# Fitting a nanobody to a charged helical surface of centrin 4

How does a binder grip a surface where charged and oily side chains sit side by side? This largely helical site on centrin 4 mixes glutamates and aspartates with leucine, isoleucine and phenylalanine. Covering the nonpolar groups is generally favorable, but a carboxylate stripped of its water needs a new partner.

Target sequence: MASSHRTTLDQWKKKAAKVELNDTQKQEIKEAFDLFDIDGSGTIDLKELKIAMRALGFEPKKEEVKQLITEIDKEGTGTICFEDFFAIMSIKMEMLDEADRDGDGEINEEEFLKMMRKTSLY

Starting nanobody: EVQLVESGGGLVQPGGSLTLSCAASGSDFSFLYAAWYRQAPGKKRELVAGINSNGRTVYADSVKGRFTISRDNAKNSVYLQMNSLRAEDTAVYYCAVLLEPNDDDRHWGQGTLVTVSS

Predicted complex (target, then binder):
Amino acid sequence: MASSHRTTLDQWKKKAAKVELNDTQKQEIKEAFDLFDIDGSGTIDLKELKIAMRALGFEPKKEEVKQLITEIDKEGTGTICFEDFFAIMSIKMEMLDEADRDGDGEINEEEFLKMMRKTSLY
Amino acid sequence: EVQLVESGGGLVQPGGSLTLSCAASGSDFSFLYAAWYRQAPGKKRELVAGINSNGRTVYADSVKGRFTISRDNAKNSVYLQMNSLRAEDTAVYYCAVLLEPNDDDRHWGQGTLVTVSS
Repeated sequence: MASSHRTTLDQWKKKAAKVELNDTQKQEIKEAFDLFDIDGSGTIDLKELKIAMRALGFEPKKEEVKQLITEIDKEGTGTICFEDFFAIMSIKMEMLDEADRDGDGEINEEEFLKMMRKTSLY
Repeated sequence: EVQLVESGGGLVQPGGSLTLSCAASGSDFSFLYAAWYRQAPGKKRELVAGINSNGRTVYADSVKGRFTISRDNAKNSVYLQMNSLRAEDTAVYYCAVLLEPNDDDRHWGQGTLVTVSS
């Protein structure tokens, strides 16, 4: 089989599957999503993504949010499902935990964005 | 069965303040998270403020710095302090709570009307 087409988001989900979150972190991600999933559809409006990330304690810059939306919303639905939200937030939480271990306390948003660009070469 | 009762709505002039309350009654429970939503005429219901099980708060950009959500677990109550009210804050305000982890079955109040008008 020739190289299969894979979305950048599929690659993020593969990376997220290797992230080990504790139960508290998993519950926090669910709670942040639920705040914006008003009708219980399992999706939230991408206009709420920045605020949903702030509900998890992140302060994403405008450019980070734009890059995320570009990769999430390839089909133009204007929404993100919980599985995809969970995957992205899991990766950001792992990066934060790694920064705390080094005593820096700050997430490297440039490194996160570079990871996104690297996976979009398909 | 859990019942949520919002109170504290009313008519207020621009620049004024109101405190909304949401009290839960029923059998044994505690909130995992709680939130206030609002719906203005002709608009979608939108999140105003939320407080999660760890006490972390979040606010819509339109109310940040003016509104404060808080909870009192001993009273099974959630509050929304609204300061510096503007005409665009006019809406029916609803509280919603989740009682059990990983449950999509949120409980909603019936709403309380806030009108900001001179």

Nothing here is measured in an experiment: the structures and binding effects are all computed. Residues are numbered sequentially along each chain, without an antibody numbering scheme.

In the starting model, all three of the nanobody's variable loops reach the target. CDR1 lies against centrin's Glu31, Asp34 and Leu35, CDR2 reaches from centrin's Glu28 to its Arg54 region, and CDR3 approaches its Asp34. In the ranked series below, each design is made from and compared with the parent, meaning the best design so far.

## Tyr33→Ile and Ser53→Tyr

Q: What happens when CDR1 gives up an aromatic ring and CDR2 gains one?

A: The pair is expected to hurt greatly. In the parent, Tyr33 rests against target Glu31, Asp34 and Leu35, while Ser53 hydrogen-bonds to that same glutamate. The variant cannot be placed reliably, and this design alone cannot separate the two mutations.

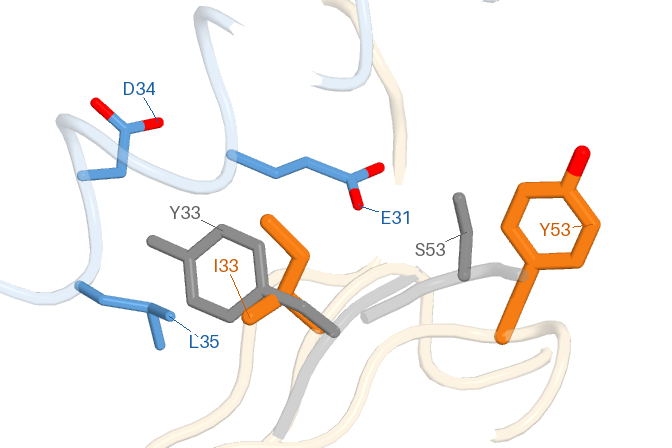
Tyr33→Ile and Ser53→Tyr are laid onto the parent's pose, with old side chains gray, new ones orange, and target Glu31, Asp34 and Leu35 blue. Dashes in these pictures mark polar contacts in a single prediction; the text follows the consensus of the predictions, so the two can differ.

## Tyr33→Ile

Q: What does the isoleucine do alone?

A: It is predicted to stabilize the complex, and this design becomes the parent. Ile33 keeps the contacts with target Glu31 and Leu35 but drops the one with Asp34. A compact hydrocarbon may suit the target's leucine better than a phenol does. The result also points to Ser53→Tyr as the liability in the previous pair.

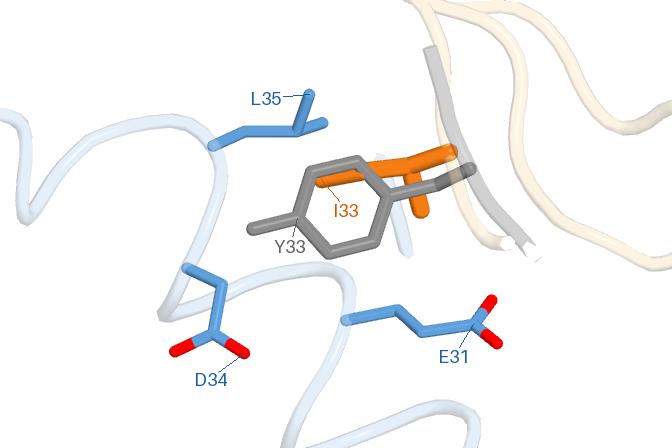
Tyr33→Ile is shown beside target Glu31, Asp34 and Leu35.

## Ala34→Ser and Asp103→Gly

Q: How does the design fare with a hydroxyl added in CDR1 and an acid removed from CDR3?

A: It is expected to be a stronger binder, so both mutations carry forward. Neither position touches the target steadily, before or after, although binder Asn52 gains a hydrogen bond to target Glu28. Altered loop shape or less negative charge near an acidic surface could contribute, but neither mutation can be credited separately.

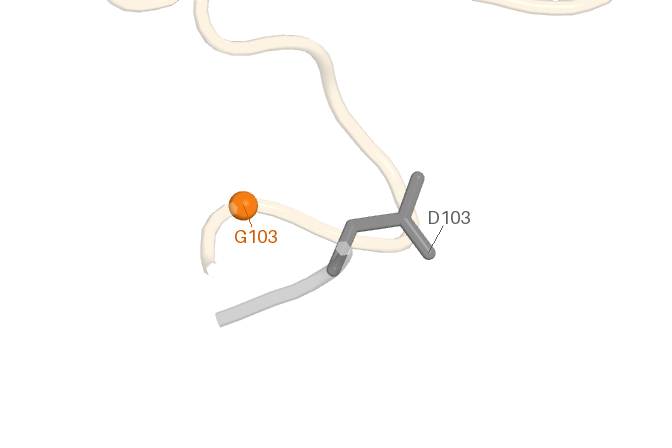
Asp103→Gly is shown with no target residue near enough to draw.

## Ile33→Leu and Val58→Asn

Q: What follows from an isomer swap in CDR1 and an amide in CDR2?

A: Predicted binding is about the same, and the parent stays. Leu33 adds contact with target Asp34, and binder Leu47 gains contact with target Leu35. Where Val58 lies against target Ile51, Arg54 and Ala55, asparagine touches Ala55 and hydrogen-bonds to the Ile51 backbone. Gains and losses may cancel.

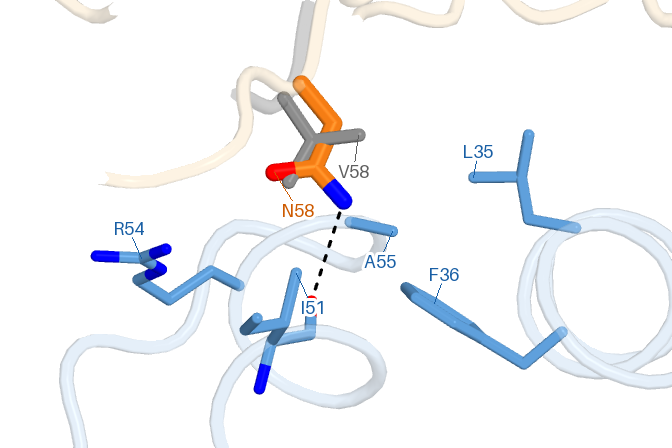
Val58→Asn appears among target Leu35, Phe36, Ile51, Arg54 and Ala55.

## Ile33→Arg

Q: How does a positive charge do at this CDR1 position?

A: Arginine is predicted to destabilize the complex severely. It still touches target Glu31 and forms a salt bridge with Asp34, but abandons Leu35. Binder Asn52 also loses its bond to target Glu28. An ion pair apparently cannot repay the lost nonpolar packing.

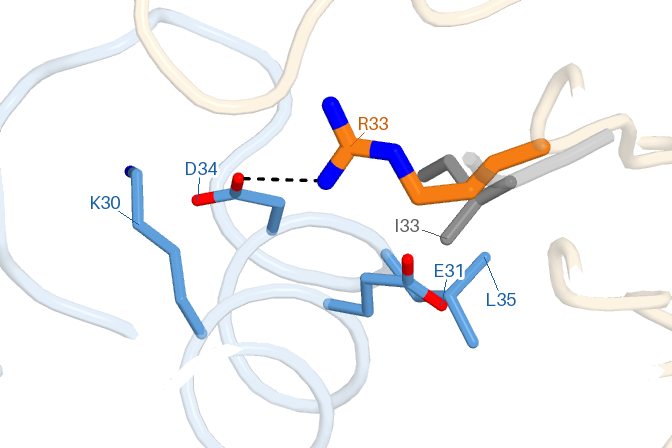
Ile33→Arg is drawn with target Lys30, Glu31, Asp34 and Leu35.

## Ile33→Tyr and Asn54→Ser

Q: What if tyrosine returns to CDR1 while a polar CDR2 side chain shortens?

A: Little change in binding is expected, and neither mutation is kept. Tyr33 again reaches target Asp34 as well as Glu31 and Leu35. Serine preserves the hydrogen bond that Asn54 makes to target Glu28, suggesting that either small polar residue can supply it.

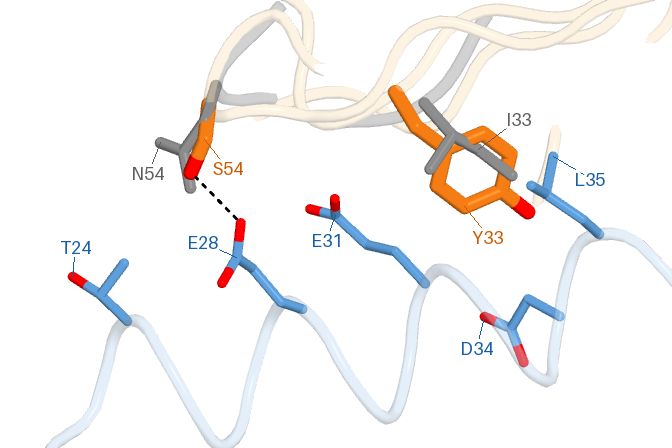
Ile33→Tyr and Asn54→Ser appear with target Thr24, Glu28, Glu31, Asp34 and Leu35.

## Ser53→His

Q: What comes of exchanging this CDR2 hydroxyl for an imidazole ring?

A: The design is expected to be a weaker binder. Ser53 holds target Glu31 through both its backbone and its side chain. Histidine hydrogen-bonds to Glu31 and touches target Gln27, but the backbone bond disappears, as does binder Asn52's bond to target Glu28. The ring may push the loop out of position.

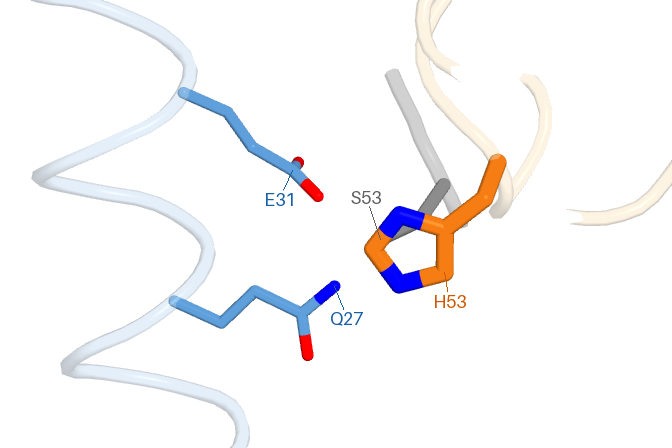
Ser53→His is shown near target Gln27 and Glu31.

## Val58→Leu

Q: What difference does one more carbon make in CDR2?

A: It is expected to hurt badly. Leucine retains valine's contacts with target Ile51, Arg54 and Ala55 and adds Phe36, while binder Asn52 loses its bond to target Glu28. The extra reach may come at the cost of displacing the loop, so touching more of the target need not mean fitting it better.

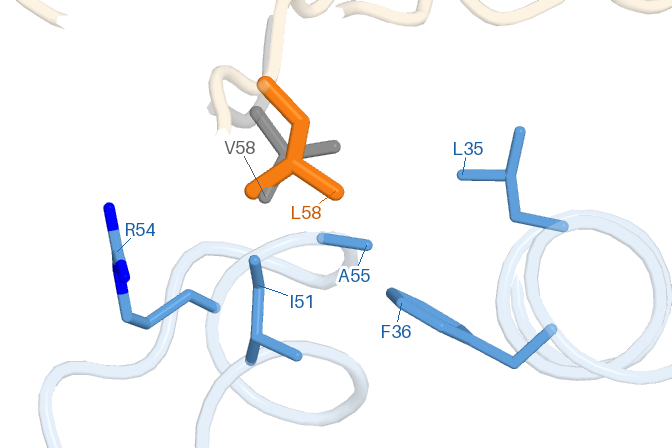
Val58→Leu sits among target Leu35, Phe36, Ile51, Arg54 and Ala55.

## Asn52→Tyr and Arg56→Tyr

Q: How does the complex respond to two tyrosines in CDR2?

A: A large destabilization is predicted. In the parent, Asn52 hydrogen-bonds to target Glu28, and Arg56 forms a salt bridge with it while lying along target Leu56 and Gly57. No dependable pose emerges for the variant, so its contacts cannot tell us which mutation matters.

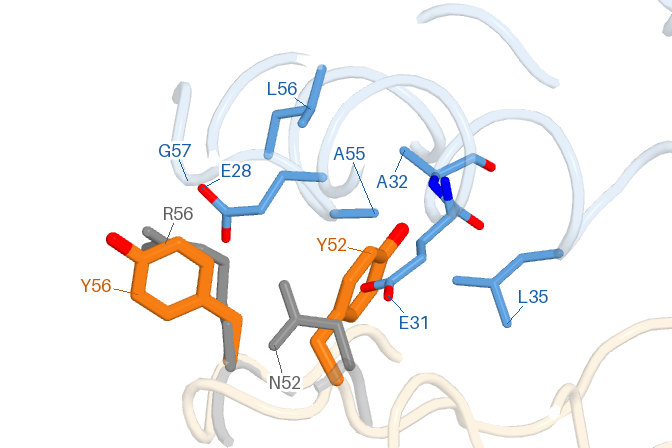
Asn52→Tyr and Arg56→Tyr are overlaid on the parent's pose near target Glu28, Glu31, Leu56 and Gly57.

## Ser53→Arg

Q: What does a long, basic side chain do in place of this serine?

A: It makes for a much weaker predicted binder. Arginine forms a salt bridge with target Glu31 and touches Gln27, but serine's hydrogen bonds are gone, along with binder Asn52's bond to target Glu28. Close geometry seems to matter more here than opposite charge.

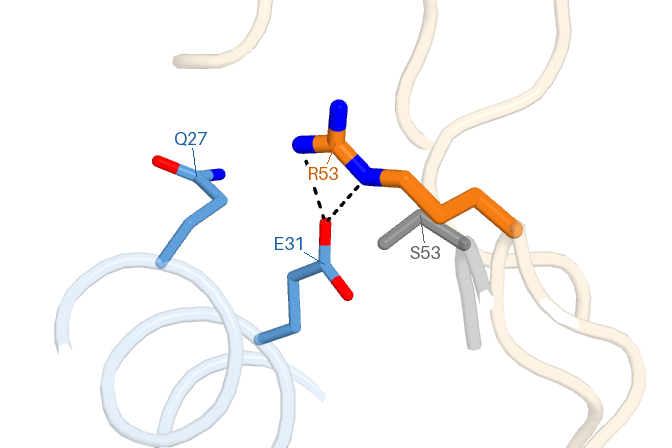
Ser53→Arg is drawn beside target Gln27 and Glu31.

## Ser53→Tyr

Q: How does tyrosine fare at position 53 as a single mutation?

A: It is expected to hurt severely. Serine's hold on target Glu31 gives way to a complex that cannot be modelled with confidence. This supports the earlier suspicion about this mutation, and the ring is plausibly too bulky.

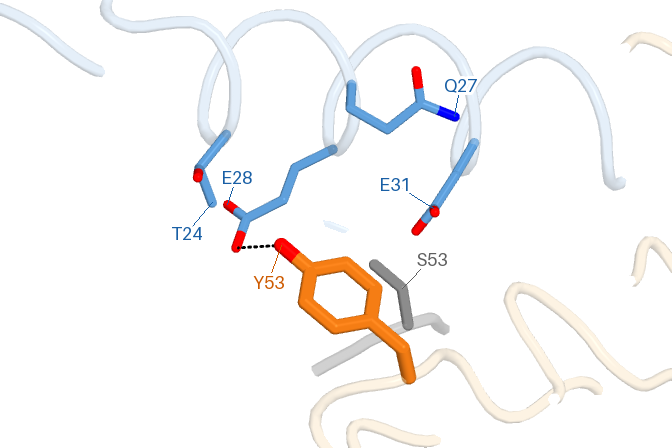
Ser53→Tyr appears with target Thr24, Gln27, Glu28 and Glu31.

## Ser53→Lys

Q: And what of a slender, flexible amine?

A: Lysine is predicted to destabilize the complex greatly. It loses serine's bonds to target Glu31 and finds no lasting contact of its own, while binder Asn52 lets go of target Glu28. Every replacement tried here is larger than serine, which suggests a size limit.

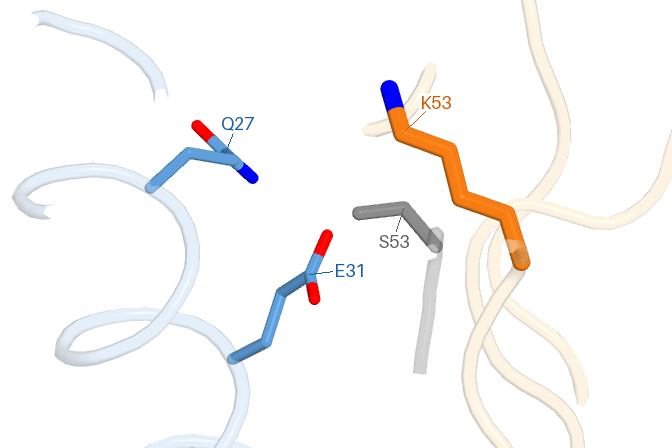
Ser53→Lys is shown alongside target Gln27 and Glu31.

## Val58→Arg

Q: What happens when this nonpolar CDR2 residue becomes charged?

A: The result is expected to be a far weaker binder, and its placement on the target is uncertain. Valine's neighbors, target Ile51, Arg54 and Ala55, offer nonpolar surface and a positive charge. Crowding and repulsion are therefore both plausible causes.

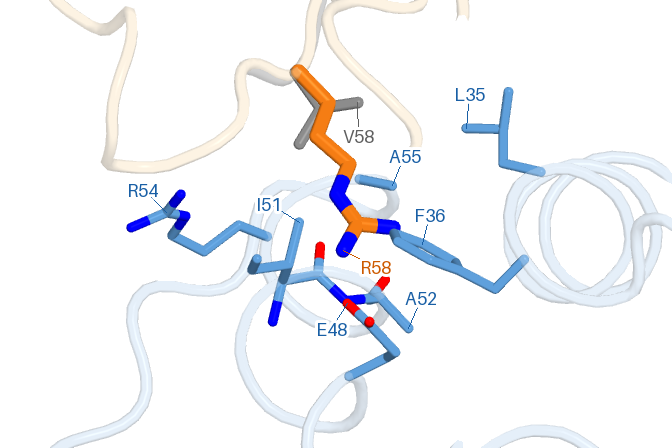
Val58→Arg is laid onto the parent's pose near target Phe36, Ile51, Arg54 and Ala55.

## Asn52→Tyr

Q: What does this tyrosine do when binder Arg56 is left in place?

A: A large loss of stability is predicted. Tyr52 leans on target Glu31 instead of bonding to Glu28, and binder Ser53 loses its bonds to Glu31. Binder Arg56 trades contact with target Leu56 for a hydrogen bond to the target's Ala55 backbone, and binder Leu47 meets target Leu35. These gains apparently cannot offset the disruption around the glutamates.

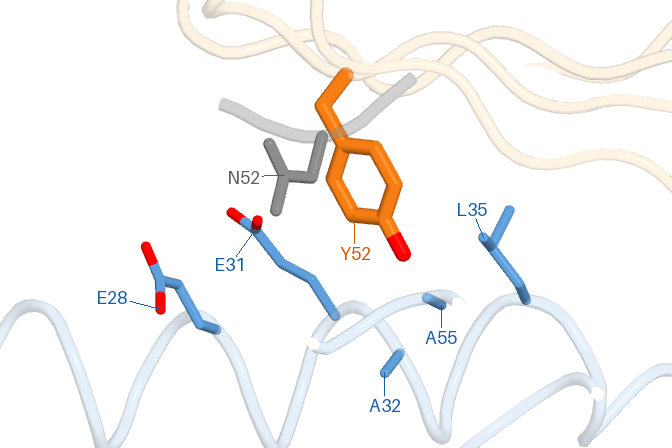
Asn52→Tyr is drawn with target Glu28, Glu31, Ala32, Leu35 and Ala55.

## Ile33→His

Q: How does a small, polar ring compare with isoleucine in CDR1?

A: Histidine is expected to hurt greatly. Isoleucine's packing against target Glu31 and Leu35 is replaced by no reliable arrangement. Taken with the arginine result, this suggests that the position needs a substantially hydrophobic side chain.

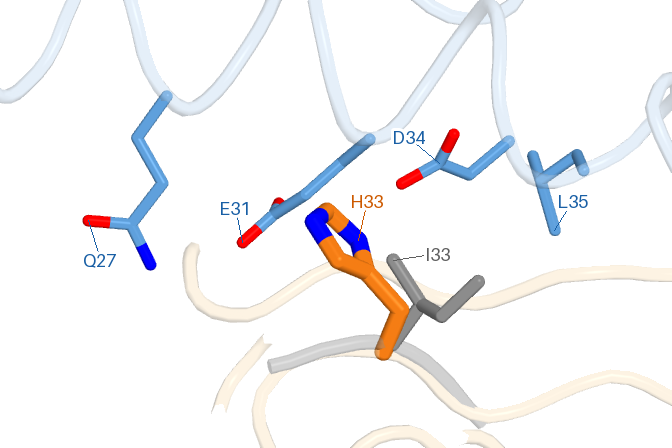
Ile33→His is overlaid on the parent's pose beside target Gln27, Glu31, Asp34 and Leu35.

## Ala35→Gly

Q: What is the effect of removing a methyl group from CDR1?

A: The mutation is expected to help, and this design becomes the parent. Ala35 only grazes target Leu35, and glycine makes no persistent contact. Binder Asn52 and Arg56 lose their hydrogen bond and salt bridge to target Glu28, so the contacts do not explain the gain. This also cautions against blaming earlier setbacks on the Asn52 bond alone.

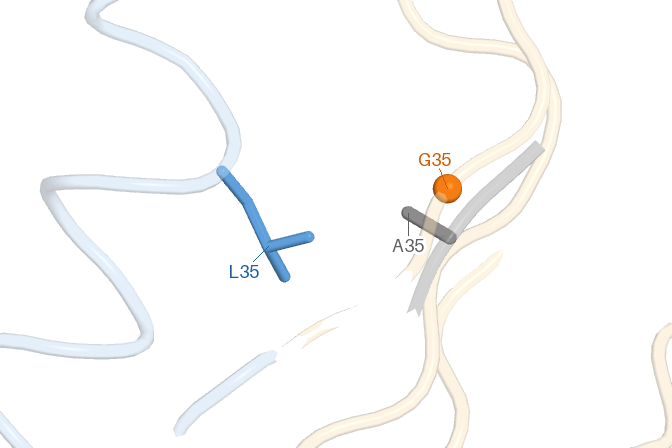
Ala35→Gly is shown next to target Leu35.

## Gly50→Leu

Q: What if a CDR2 glycine acquires a hydrophobic side chain?

A: This design is expected to bind much more weakly. Gly50 just brushes target Leu35, and the leucine variant has no trustworthy pose. There may be no room for so large a group, or the backbone may depend on glycine's freedom.

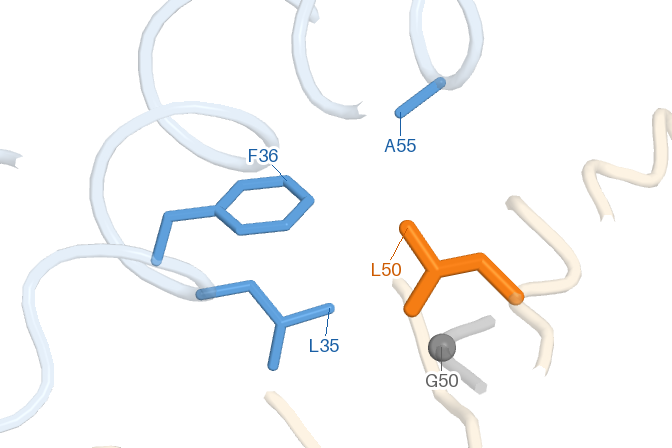
Gly50→Leu appears near target Leu35, Phe36 and Ala55.

## Arg56→Gln

Q: How does a neutral amide do in place of this CDR2 arginine?

A: Glutamine is predicted to destabilize the complex. It gives up the packing against target Leu56 and Gly57 and only skims Glu28. A new salt bridge from binder Lys44 to target Asp45 does not make up the difference. Since Arg56 has no salt bridge in this parent, its long reach may be part of its value.

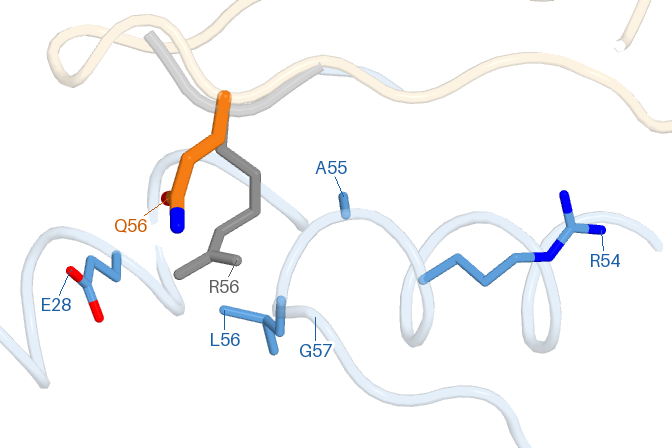
Arg56→Gln is drawn with target Glu28, Arg54, Ala55, Leu56 and Gly57.

## Leu98→Asp

Q: What follows when a CDR3 leucine becomes an acid of similar shape?

A: The exchange is expected to hurt severely. Leu98 rests against target Asp34, whereas the variant cannot be positioned with confidence. Repulsion between neighboring carboxylates is a likely reason.

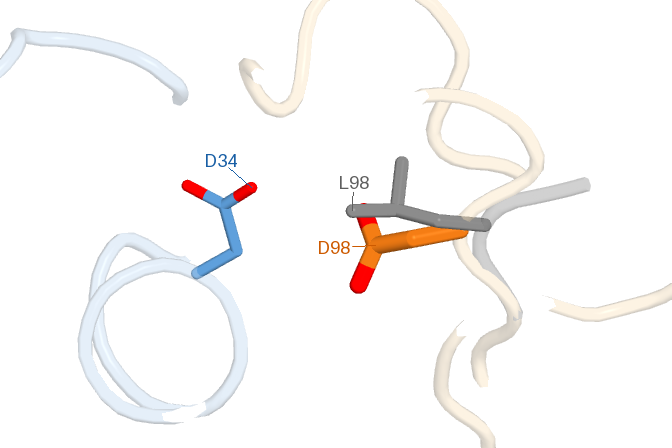
Leu98→Asp is laid onto the parent's pose beside target Asp34.

## What this target wants from a binder

The best design overall carries Tyr33→Ile, Ala34→Ser, Ala35→Gly and Asp103→Gly. It is expected to be a far stronger binder than the starting nanobody, and its interface is modelled with confidence.

Final sequence: EVQLVESGGGLVQPGGSLTLSCAASGSDFSFLISGWYRQAPGKKRELVAGINSNGRTVYADSVKGRFTISRDNAKNSVYLQMNSLRAEDTAVYYCAVLLEPNGDDRHWGQGTLVTVSS

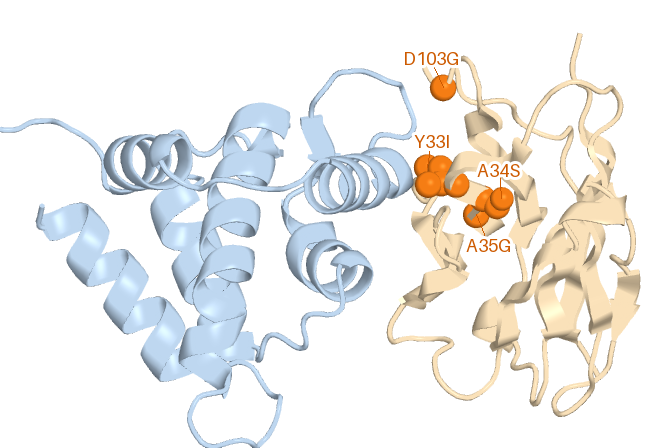
The whole final complex shows the target in pale blue and the binder in pale orange, with side chains that differ from the start as orange spheres.

The predictions favor compact hydrophobic side chains on the target's nonpolar patches: binder Ile33 against target Leu35, and binder Val58 against target Ile51, Arg54 and Ala55. Binder Arg56 extends the packing to target Leu56 and Gly57, and uncharged Leu98 covers target Asp34.

For the target's glutamates, the models prefer small, neutral hydrogen-bonding partners. Binder Ser53 holds target Glu31 with Asn52 alongside, and binder Asn54 holds target Glu28. Glycine is favored at binder positions 35 and 50. The binder's Tyr37, Leu47, Asp61, Arg106 and Trp108 also make contacts, though no mutation tests them.

The predictions argue against extra bulk at binder positions 50, 52, 53 and 58, histidine or arginine at 33, and an acid at 98. Although the site is rich in acids, every arginine or lysine introduced is expected to hurt greatly. What the models favor is a close fit, with small polar groups at the glutamates and modest hydrophobic ones beside them.